Substitutions in a minibinder directed at a DUF309 domain-containing protein

The target was a DUF309 domain-containing protein from Roseobacteraceae, with the sequence: MIDPDSGGRLPPHVYIPGQTPRHPENWFDAIKDSVTPDTKVEDLHQTDAFKTGLLYLKGGYFWECHEVLEAVWMQTPPASVEREMVQSLIQLANARLKILMGRPDAARRLCVMVDEHLQRCMPPQPILGLATEEVRGWLNAVRRELGQAI

The 94-residue minibinder had the starting sequence: SRREWLKKYLEILKEMKREIEGFDLSQLETAFYELGSHAFSLAGELERAGRADIVEILRGDFSEFTERYPTVDEVRNALREIIEAMIEVIEASL

Folding the sequences together gives this model.
Amino acid sequence: MIDPDSGGRLPPHVYIPGQTPRHPENWFDAIKDSVTPDTKVEDLHQTDAFKTGLLYLKGGYFWECHEVLEAVWMQTPPASVEREMVQSLIQLANARLKILMGRPDAARRLCVMVDEHLQRCMPPQPILGLATEEVRGWLNAVRRELGQAI
Amino acid sequence: SRREWLKKYLEILKEMKREIEGFDLSQLETAFYELGSHAFSLAGELERAGRADIVEILRGDFSEFTERYPTVDEVRNALREIIEAMIEVIEASL
């Protein structure tokens, strides 16, 4: 909530499918439209969509993180390390969302998918302004939560 | 715009439809969760088209899906039908 220079606004509530209401369909449009067909891969980390996606991931807005990062993902080249990094962030958000939905087995399988994406995030670092080991730290925190919850 | 994003989702779904024909069970699991992500993003269109059932199916776990569709061929066929339905919904929304 504390970084107004991140370029994002917090939604009025956390969306948890099946438990809380959906956001209006167009609520995220301005954020997602910060990514255009002309946005170069090296500039993706500077977009409102990317910055807001990281803000949402940190803040517990996991569906919302996924929604805005999808716009970033669409502009990553196939088979690129940028695509692997964004996919890892999206699936990490999805894993955390499954925990909130009471589906820890799905979350564990999503964590495996995150690890696979991170393994393909080969040097040089950083990728989209992120060190792979930083994101692996975030993954490991989720895995510890899932192991301790069992 | 929403229309532009729908055209991009259409391209993604068409490619996924082709790709899953060669997928093993592990790859189909990945596709299931990726498709679920797209269905959450398309929930409004799916609901207006009377296809909220797709969102509900993909909200679940892959293990529940494979209980319903116990063979690799059945999983692939079920995912293909879901992708085709989502494509039809997007095309009708454009």
């Amino acid at each position: 909530m504390i970084d107004p220079d991140s370029g994002g606004r917090l939604p009025p509530h956390v969306y948890i499918p099946g438990q809380t209401p959906r956001h209006p369909e167009n609520w995220f449009d301005a954020i997602k439209d910060s990514v255009t067909p002309d946005t170069k891969v090296e500039d993706l980390h500077q977009t409102d969509a990317f910055k807001t996606g990281l803000l949402y991931l940190k803040g517990g807005y996991f569906w919302e993180c996924h929604e805005v990062l999808e716009a970033v993902w669409m502009q990553t080249p196939p088979a690129s390390v940028e695509r692997e990094m964004v996919q890892s962030l999206i699936q990490l958000a999805n894993a955390r969302l499954k925990i909130l939905m009471g589906r820890p087995d799905a979350a564990r399988r999503l964590c495996v998918m995150v690890d696979e994406h991170l393994q393909r995030c080969m040097p040089p670092q950083p990728i989209l302004g992120l060190a792979t080991e930083e994101v692996r730290g975030w993954l490991n925190a989720v895995r510890r939560e899932l192991g301790q919850a069992i | 715009s929403r229309r532009e994003w729908l055209k991009k989702y259409l391209e993604i779904l068409k490619e996924m439809k082709r790709e899953i024909e060669g997928f093993d069970l592990s790859q189909l699991e990945t596709a299931f969760y990726e498709l679920g992500s797209h269905a959450f993003s398309l929930a409004g269109e799916l609901e207006r088209a009377g296809r909220a059932d797709i969102v509900e199916i993909l909200r679940g776990d892959f293990s529940e899906f494979t209980e319903r569709y116990p063979t690799v061929d059945e999983v692939r066929n079920a995912l293909r039908e879901i992708i085709e339905a989502m494509i039809e919904v997007i095309e009708a929304s454009l």

All structures and binding effects described here were model predictions, and experiments might show something different.

The first variant changed binder Ser1 to Gly and Trp5 to Arg, and computed binding went up sharply. Trp5, in helix 1, had rested against target Lys32, Ala71 and Met74. Arginine still lay along Lys32 and Met74 and added salt bridges to target Asp29 and Asp33, which plausibly outweighed repulsion from Lys32. Binder position 1 only grazed Asp33 in either form, although the two substitutions were not separated. This variant became the parent sequence, the best design so far, on which later variants were built and against which they were compared.

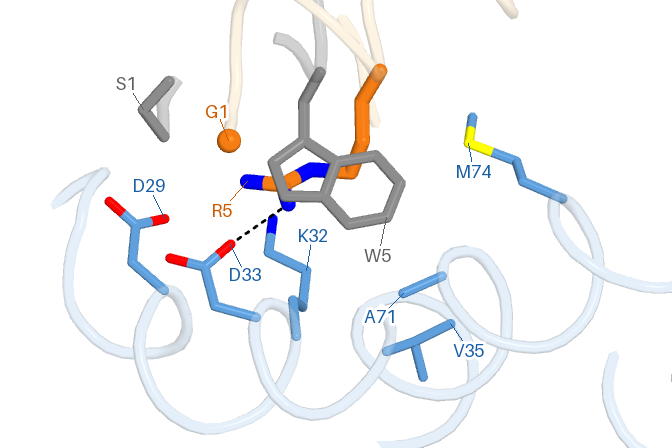
Trp5 to Arg and Ser1 to Gly, with old side chains gray, new ones orange and target residues, including Asp29, Lys32, Asp33 and Met74, blue. In every panel, a dashed line is a polar contact in that particular model; the text counts only contacts that most of the models share.

With Tyr33 changed to Phe in helix 2, the binder was predicted to bind more weakly. Tyrosine had lain against target Ala106, Arg109 and Leu110, whereas phenylalanine met Leu110 and Met113. The hydroxyl may help seat the ring on this partly polar surface, and tyrosine was kept.

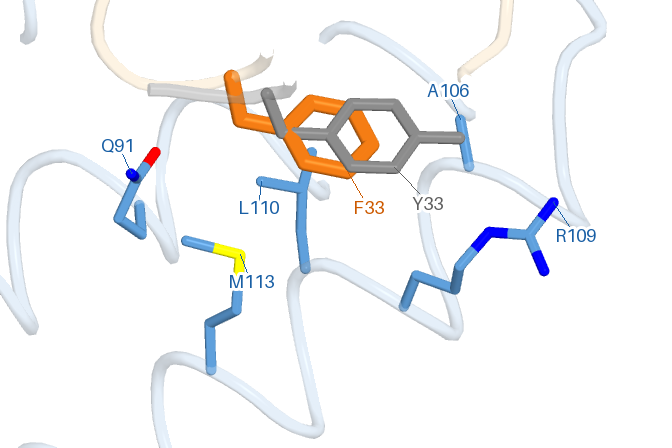
Tyr33 to Phe, beside target Ala106, Arg109, Leu110 and Met113.

Changing binder Arg5 to Trp and Glu29 to Asp lowered computed binding greatly, and no reliable complex was predicted. Tryptophan could not form the salt bridges to target Asp29 and Asp33, while the shorter acid in helix 2 may have reached target Arg109 less easily. Neither substitution was retained.

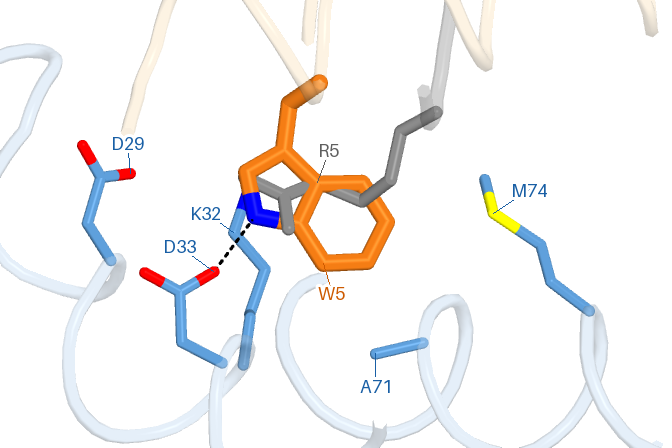
Arg5 to Trp, with target Asp29, Lys32, Asp33 and Met74.

A variant carrying Thr30 to Phe and Glu47 to Lys, both in helix 2, was predicted to bind far more weakly and was set aside. The binder docked differently: Thr30 had touched target Met113, but Phe30 lay among target Pro17, Asn94, Leu97, Lys98 and Met101. Lys47 lost the salt bridge to target Arg22 and found no lasting partner. Either the added bulk or the reversed charge could have disfavored the original arrangement.

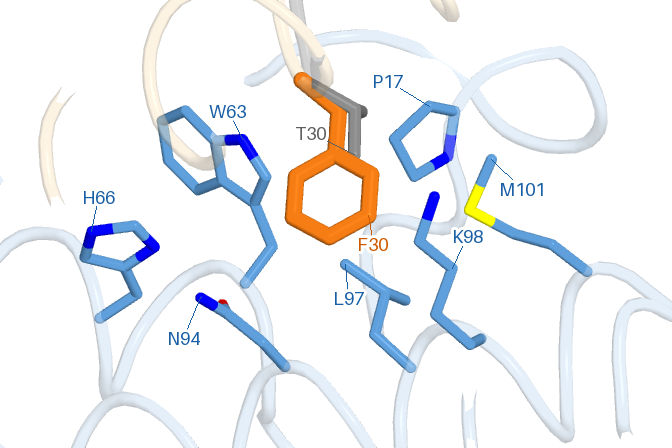
Thr30 to Phe, with the old binder laid onto the new pose near target Pro17, Asn94, Leu97, Lys98 and Met101.

Computed binding fell steeply when binder Arg5 was changed to Leu and Arg48 to Tyr. The binder could not be placed with any certainty. Arg5 had paired with target Asp29 and Asp33, and Arg48, in helix 2, with target Glu25. Uncharged replacements presumably forfeited these attractions, and both arginines stayed.

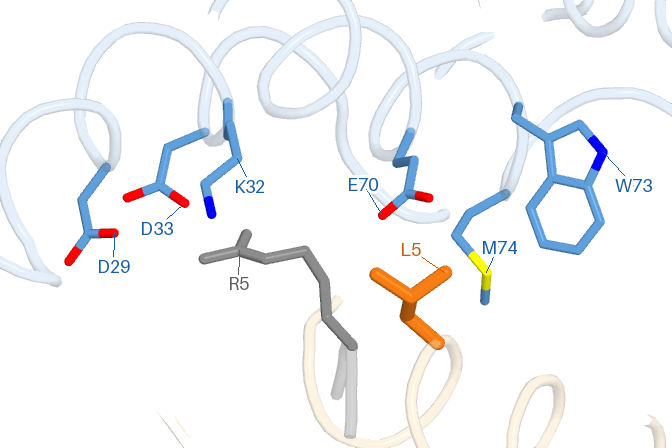
Arg5 to Leu, with target Asp29, Lys32, Asp33 and Met74.

The single substitution of Ser41 to Asn in binder helix 2 sent computed binding far down and was not kept. Serine had hydrogen-bonded to target His66, Glu67 and Glu70, while asparagine engaged only Glu70. The larger amide probably fitted poorly into a polar site suited to a small hydroxyl.

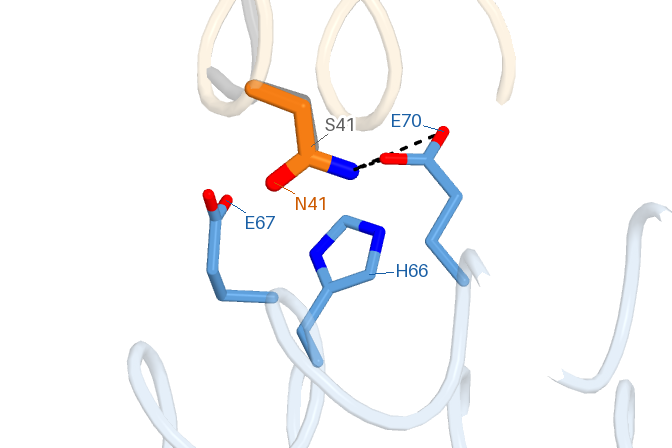
Ser41 to Asn, among target His66, Glu67 and Glu70.

One helical turn away, binder Ser37 to Lys gave much weaker predicted binding, with no dependable bound structure. Serine had sat against target His66, with a backbone hydrogen bond to it and another hydrogen bond to target Asn94. There was probably too little room for a long, charged side chain, and the parent sequence stood.

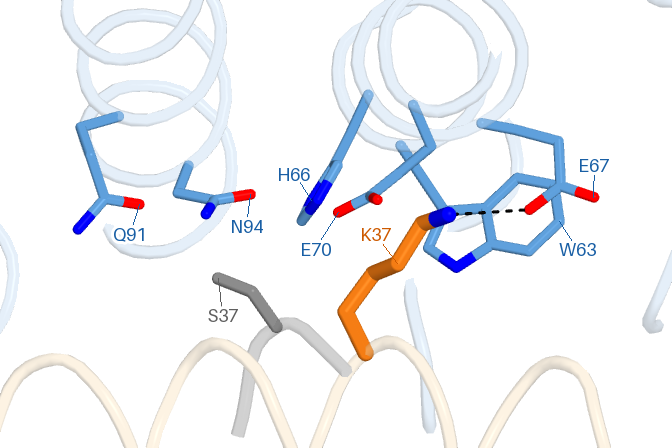
Ser37 to Lys, near target His66, Glu70 and Asn94.

Binder Gly1 to Lys, combined with His38 to Leu, also brought computed binding down heavily and was dropped. The bound arrangement became uncertain. Gly1 had scarcely reached the target, whereas His38, in helix 2, had made a hydrogen bond to target Glu70 that leucine cannot make. That loss seemed the likelier cause, though it was not tested alone.

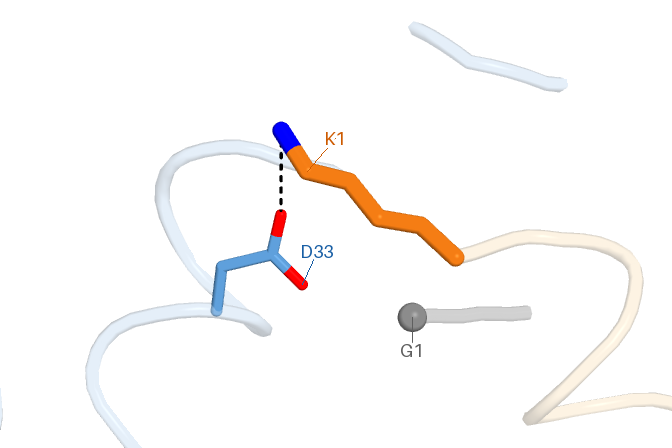
Gly1 to Lys, beside target Asp33.

With Arg5 changed to Lys and Tyr9 to Gln in helix 1, the binder was predicted to bind far more weakly. Lys5 paired with target Glu67 instead of Asp29 and Asp33, while remaining near the like charge of target Lys32. Gln9 preserved a hydrogen bond to target Glu70 but lacked the ring's packing against Glu70 and Met74. Conserving charge and hydrogen bonding apparently did not suffice, and the pair was discarded.

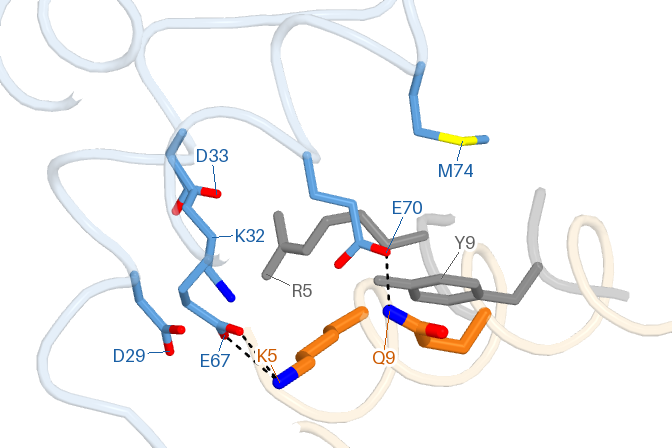
Arg5 to Lys and Tyr9 to Gln, with target Asp29, Asp33, Glu67, Glu70 and Met74.

Shortening binder Ile12 to Val, also in helix 1, raised computed binding. Both residues leaned on target Trp73, so the local contacts did not explain the gain. Elsewhere, binder Asp61 no longer lay close to the like-charged target Asp105, perhaps reflecting a small adjustment in fit. Val12 entered the parent sequence.

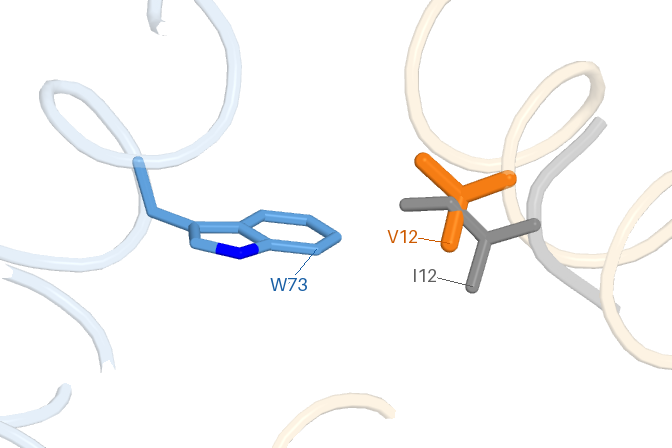
Ile12 to Val, beside target Trp73.

The next variant changed Thr30 to Ile and Tyr33 to Leu, and computed binding went down. Ile30 still touched target Met113, but Leu33 met target Arg109 and Leu110 where tyrosine had covered Ala106, Leu110 and Met113. Hydrogen bonds from binder Lys8 to target Gln75 and from binder Ser37 to target His66 also disappeared, despite new packing elsewhere. The result was consistent with a preference for tyrosine without isolating it, and neither substitution was adopted.

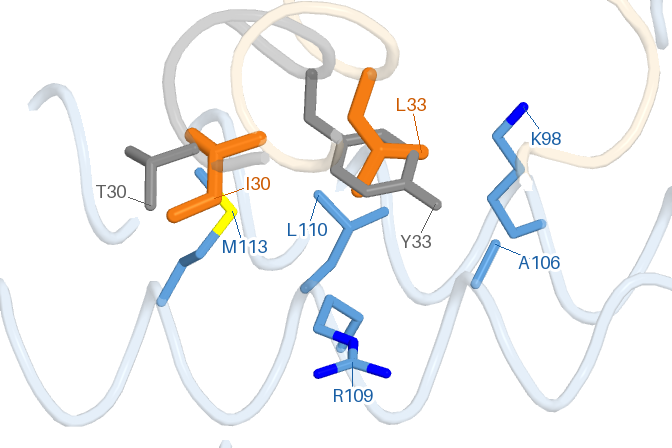
Tyr33 to Leu and Thr30 to Ile, with target Ala106, Arg109, Leu110 and Met113.

Changing Asp61 to Asn, in the loop between binder helices 3 and 4, weakened predicted binding greatly and left no well-defined complex. Aspartate had formed a salt bridge with target Arg103. Because asparagine is similar in size but neutral, the charge appeared to be what mattered, and Asp61 remained.

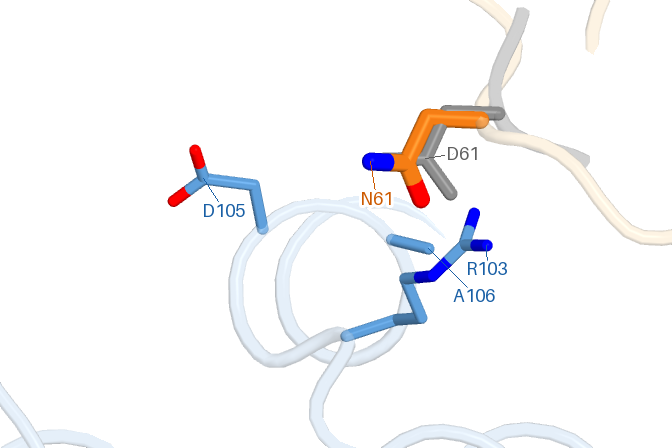
Asp61 to Asn, near target Arg103, Asp105 and Ala106.

In the same loop, Gly60 to Gln produced a variant predicted to bind more tightly, which became the parent sequence. Glycine had only brushed target Lys98 and Arg103, and glutamine made similarly slight contact with Arg103. The benefit may have been indirect: binder Ser26 gained a backbone hydrogen bond to target Arg109, although binder Asp61 again approached target Asp105.

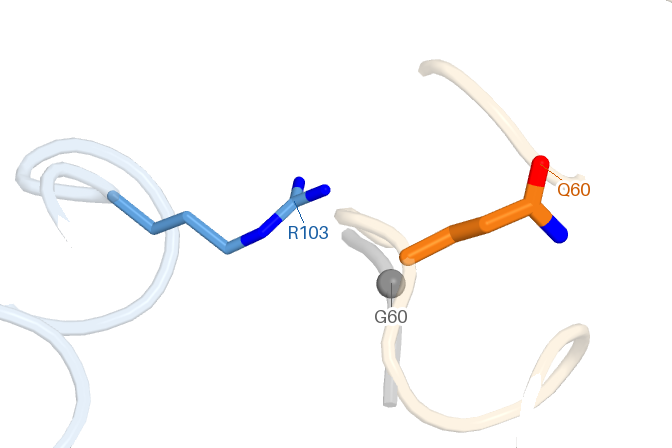
Gly60 to Gln, beside target Arg103.

When binder Ser41 was changed to Gly, computed binding went down. Glycine hardly reached target Glu67, and the hydrogen bonds to target His66, Glu67 and Glu70 were gone. New contacts elsewhere, including a salt bridge from binder Asp61 to target Lys98, evidently did not compensate. Together with the asparagine result, this suggested a need for both small size and a hydroxyl, and serine was retained.

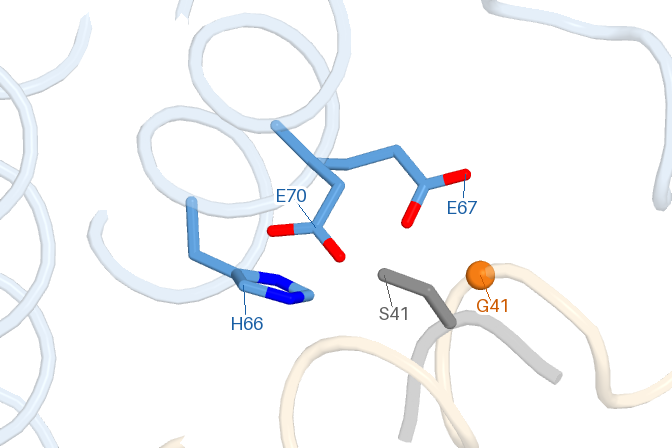
Ser41 to Gly, among target His66, Glu67 and Glu70.

Pairing binder Glu47 to Asp with Asp61 to Met caused a large drop in computed binding. The binder shifted, and neither new residue held a steady contact, so their salt bridges to target Arg22 and Arg103 were lost. Aspartate may have been too short at position 47, and methionine lacked the charge at position 61. The parent sequence was unchanged.

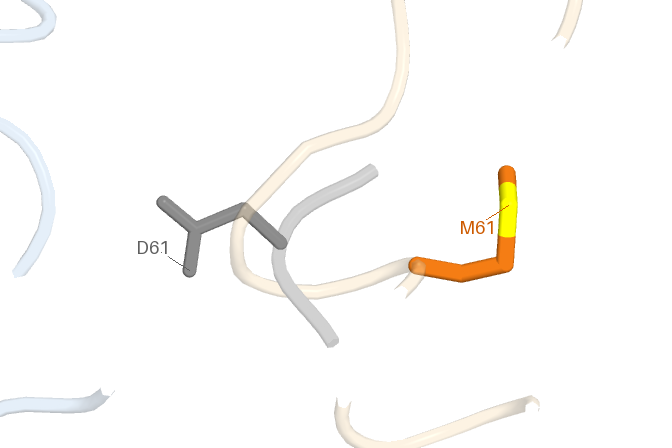
Asp61 to Met, with the old binder laid onto the new pose and no target residue near enough to draw.

A variant with Lys8 changed to Gln in helix 1 was predicted to bind more weakly and was not carried forward. Glutamine stayed against target Met74 but lost the hydrogen bond to target Gln75, possibly because of its shorter reach. Nearby packing also loosened, between binder Arg5 and target Met74 and between binder Tyr9 and target Glu70.

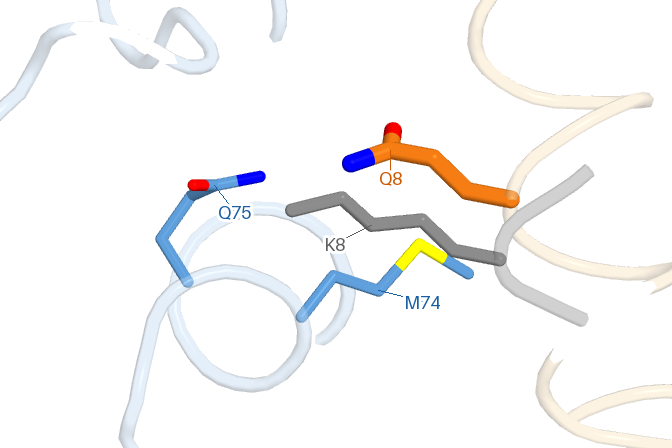
Lys8 to Gln, with target Met74 and Gln75.

Binder Ser37 to Asp together with Glu64 to Lys reduced computed binding severely, and no trustworthy placement emerged. In the parent arrangement, Asp37 would bring negative charge near target Glu70, while Lys64, in helix 4, would face target Arg103 with a like charge in place of a salt bridge. Either could have been responsible, and both were rejected.

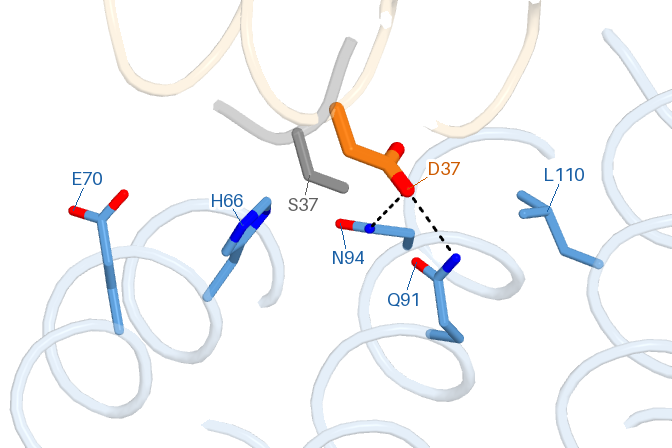
Ser37 to Asp, near target His66, Glu70 and Asn94.

Changing Phe40 to Glu in binder helix 2 made computed binding go up. Phenylalanine had only skimmed target Trp63 and His66, whereas glutamate lay against Trp63 and hydrogen-bonded to it. Binder Arg59 also gained hydrogen bonds to target Tyr15 and Arg103. A hydrogen-bond acceptor apparently suited this site better than a loosely engaged ring, and Glu40 was kept.

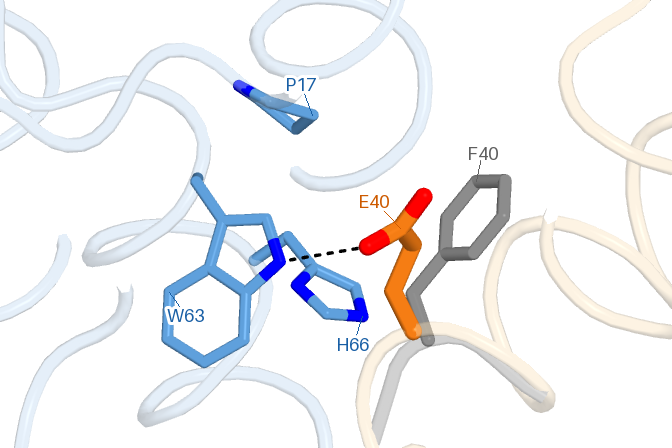
Phe40 to Glu, with target Pro17, Trp63 and His66.

The best design overall combined Ser1 to Gly, Trp5 to Arg, Ile12 to Val, Phe40 to Glu and Gly60 to Gln, and was predicted to bind far more tightly than the starting binder. Its sequence was: GRRERLKKYLEVLKEMKREIEGFDLSQLETAFYELGSHAESLAGELERAGRADIVEILRQDFSEFTERYPTVDEVRNALREIIEAMIEVIEASL

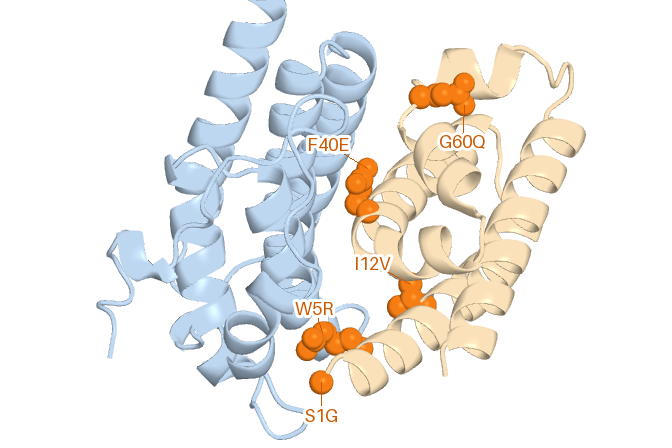
The whole final complex, with the target pale blue, the binder pale orange and side chains that differ from the start as orange spheres.

The predictions favored a binder with a closely fitting polar center on helix 2. Serines at 37 and 41, with histidine at 38, hydrogen-bonded to the patch formed by target His66, Glu67, Glu70 and Asn94, and glutamate at 40 engaged target Trp63. Complementary charges surrounded this center: binder Arg5 and Arg48 faced target Asp29, Asp33 and Glu25, while binder Glu29 met target Arg109, Glu47 met target Arg22, and Asp61 and Glu64 met target Arg103. The preferred packing came from binder Lys8, Tyr9 and Val12 around target Trp73 and Met74, and from binder Tyr33 near target Leu110 and Met113. Glutamine was preferred to glycine at binder position 60 despite little direct contact. The predictions disfavored enlarging either central serine, removing the hydroxyl at 33 or 41, and neutralizing Lys8 or Asp61. Variants that shortened, neutralized or reversed other salt-bridging residues also fared poorly, although those substitutions were tested only in pairs.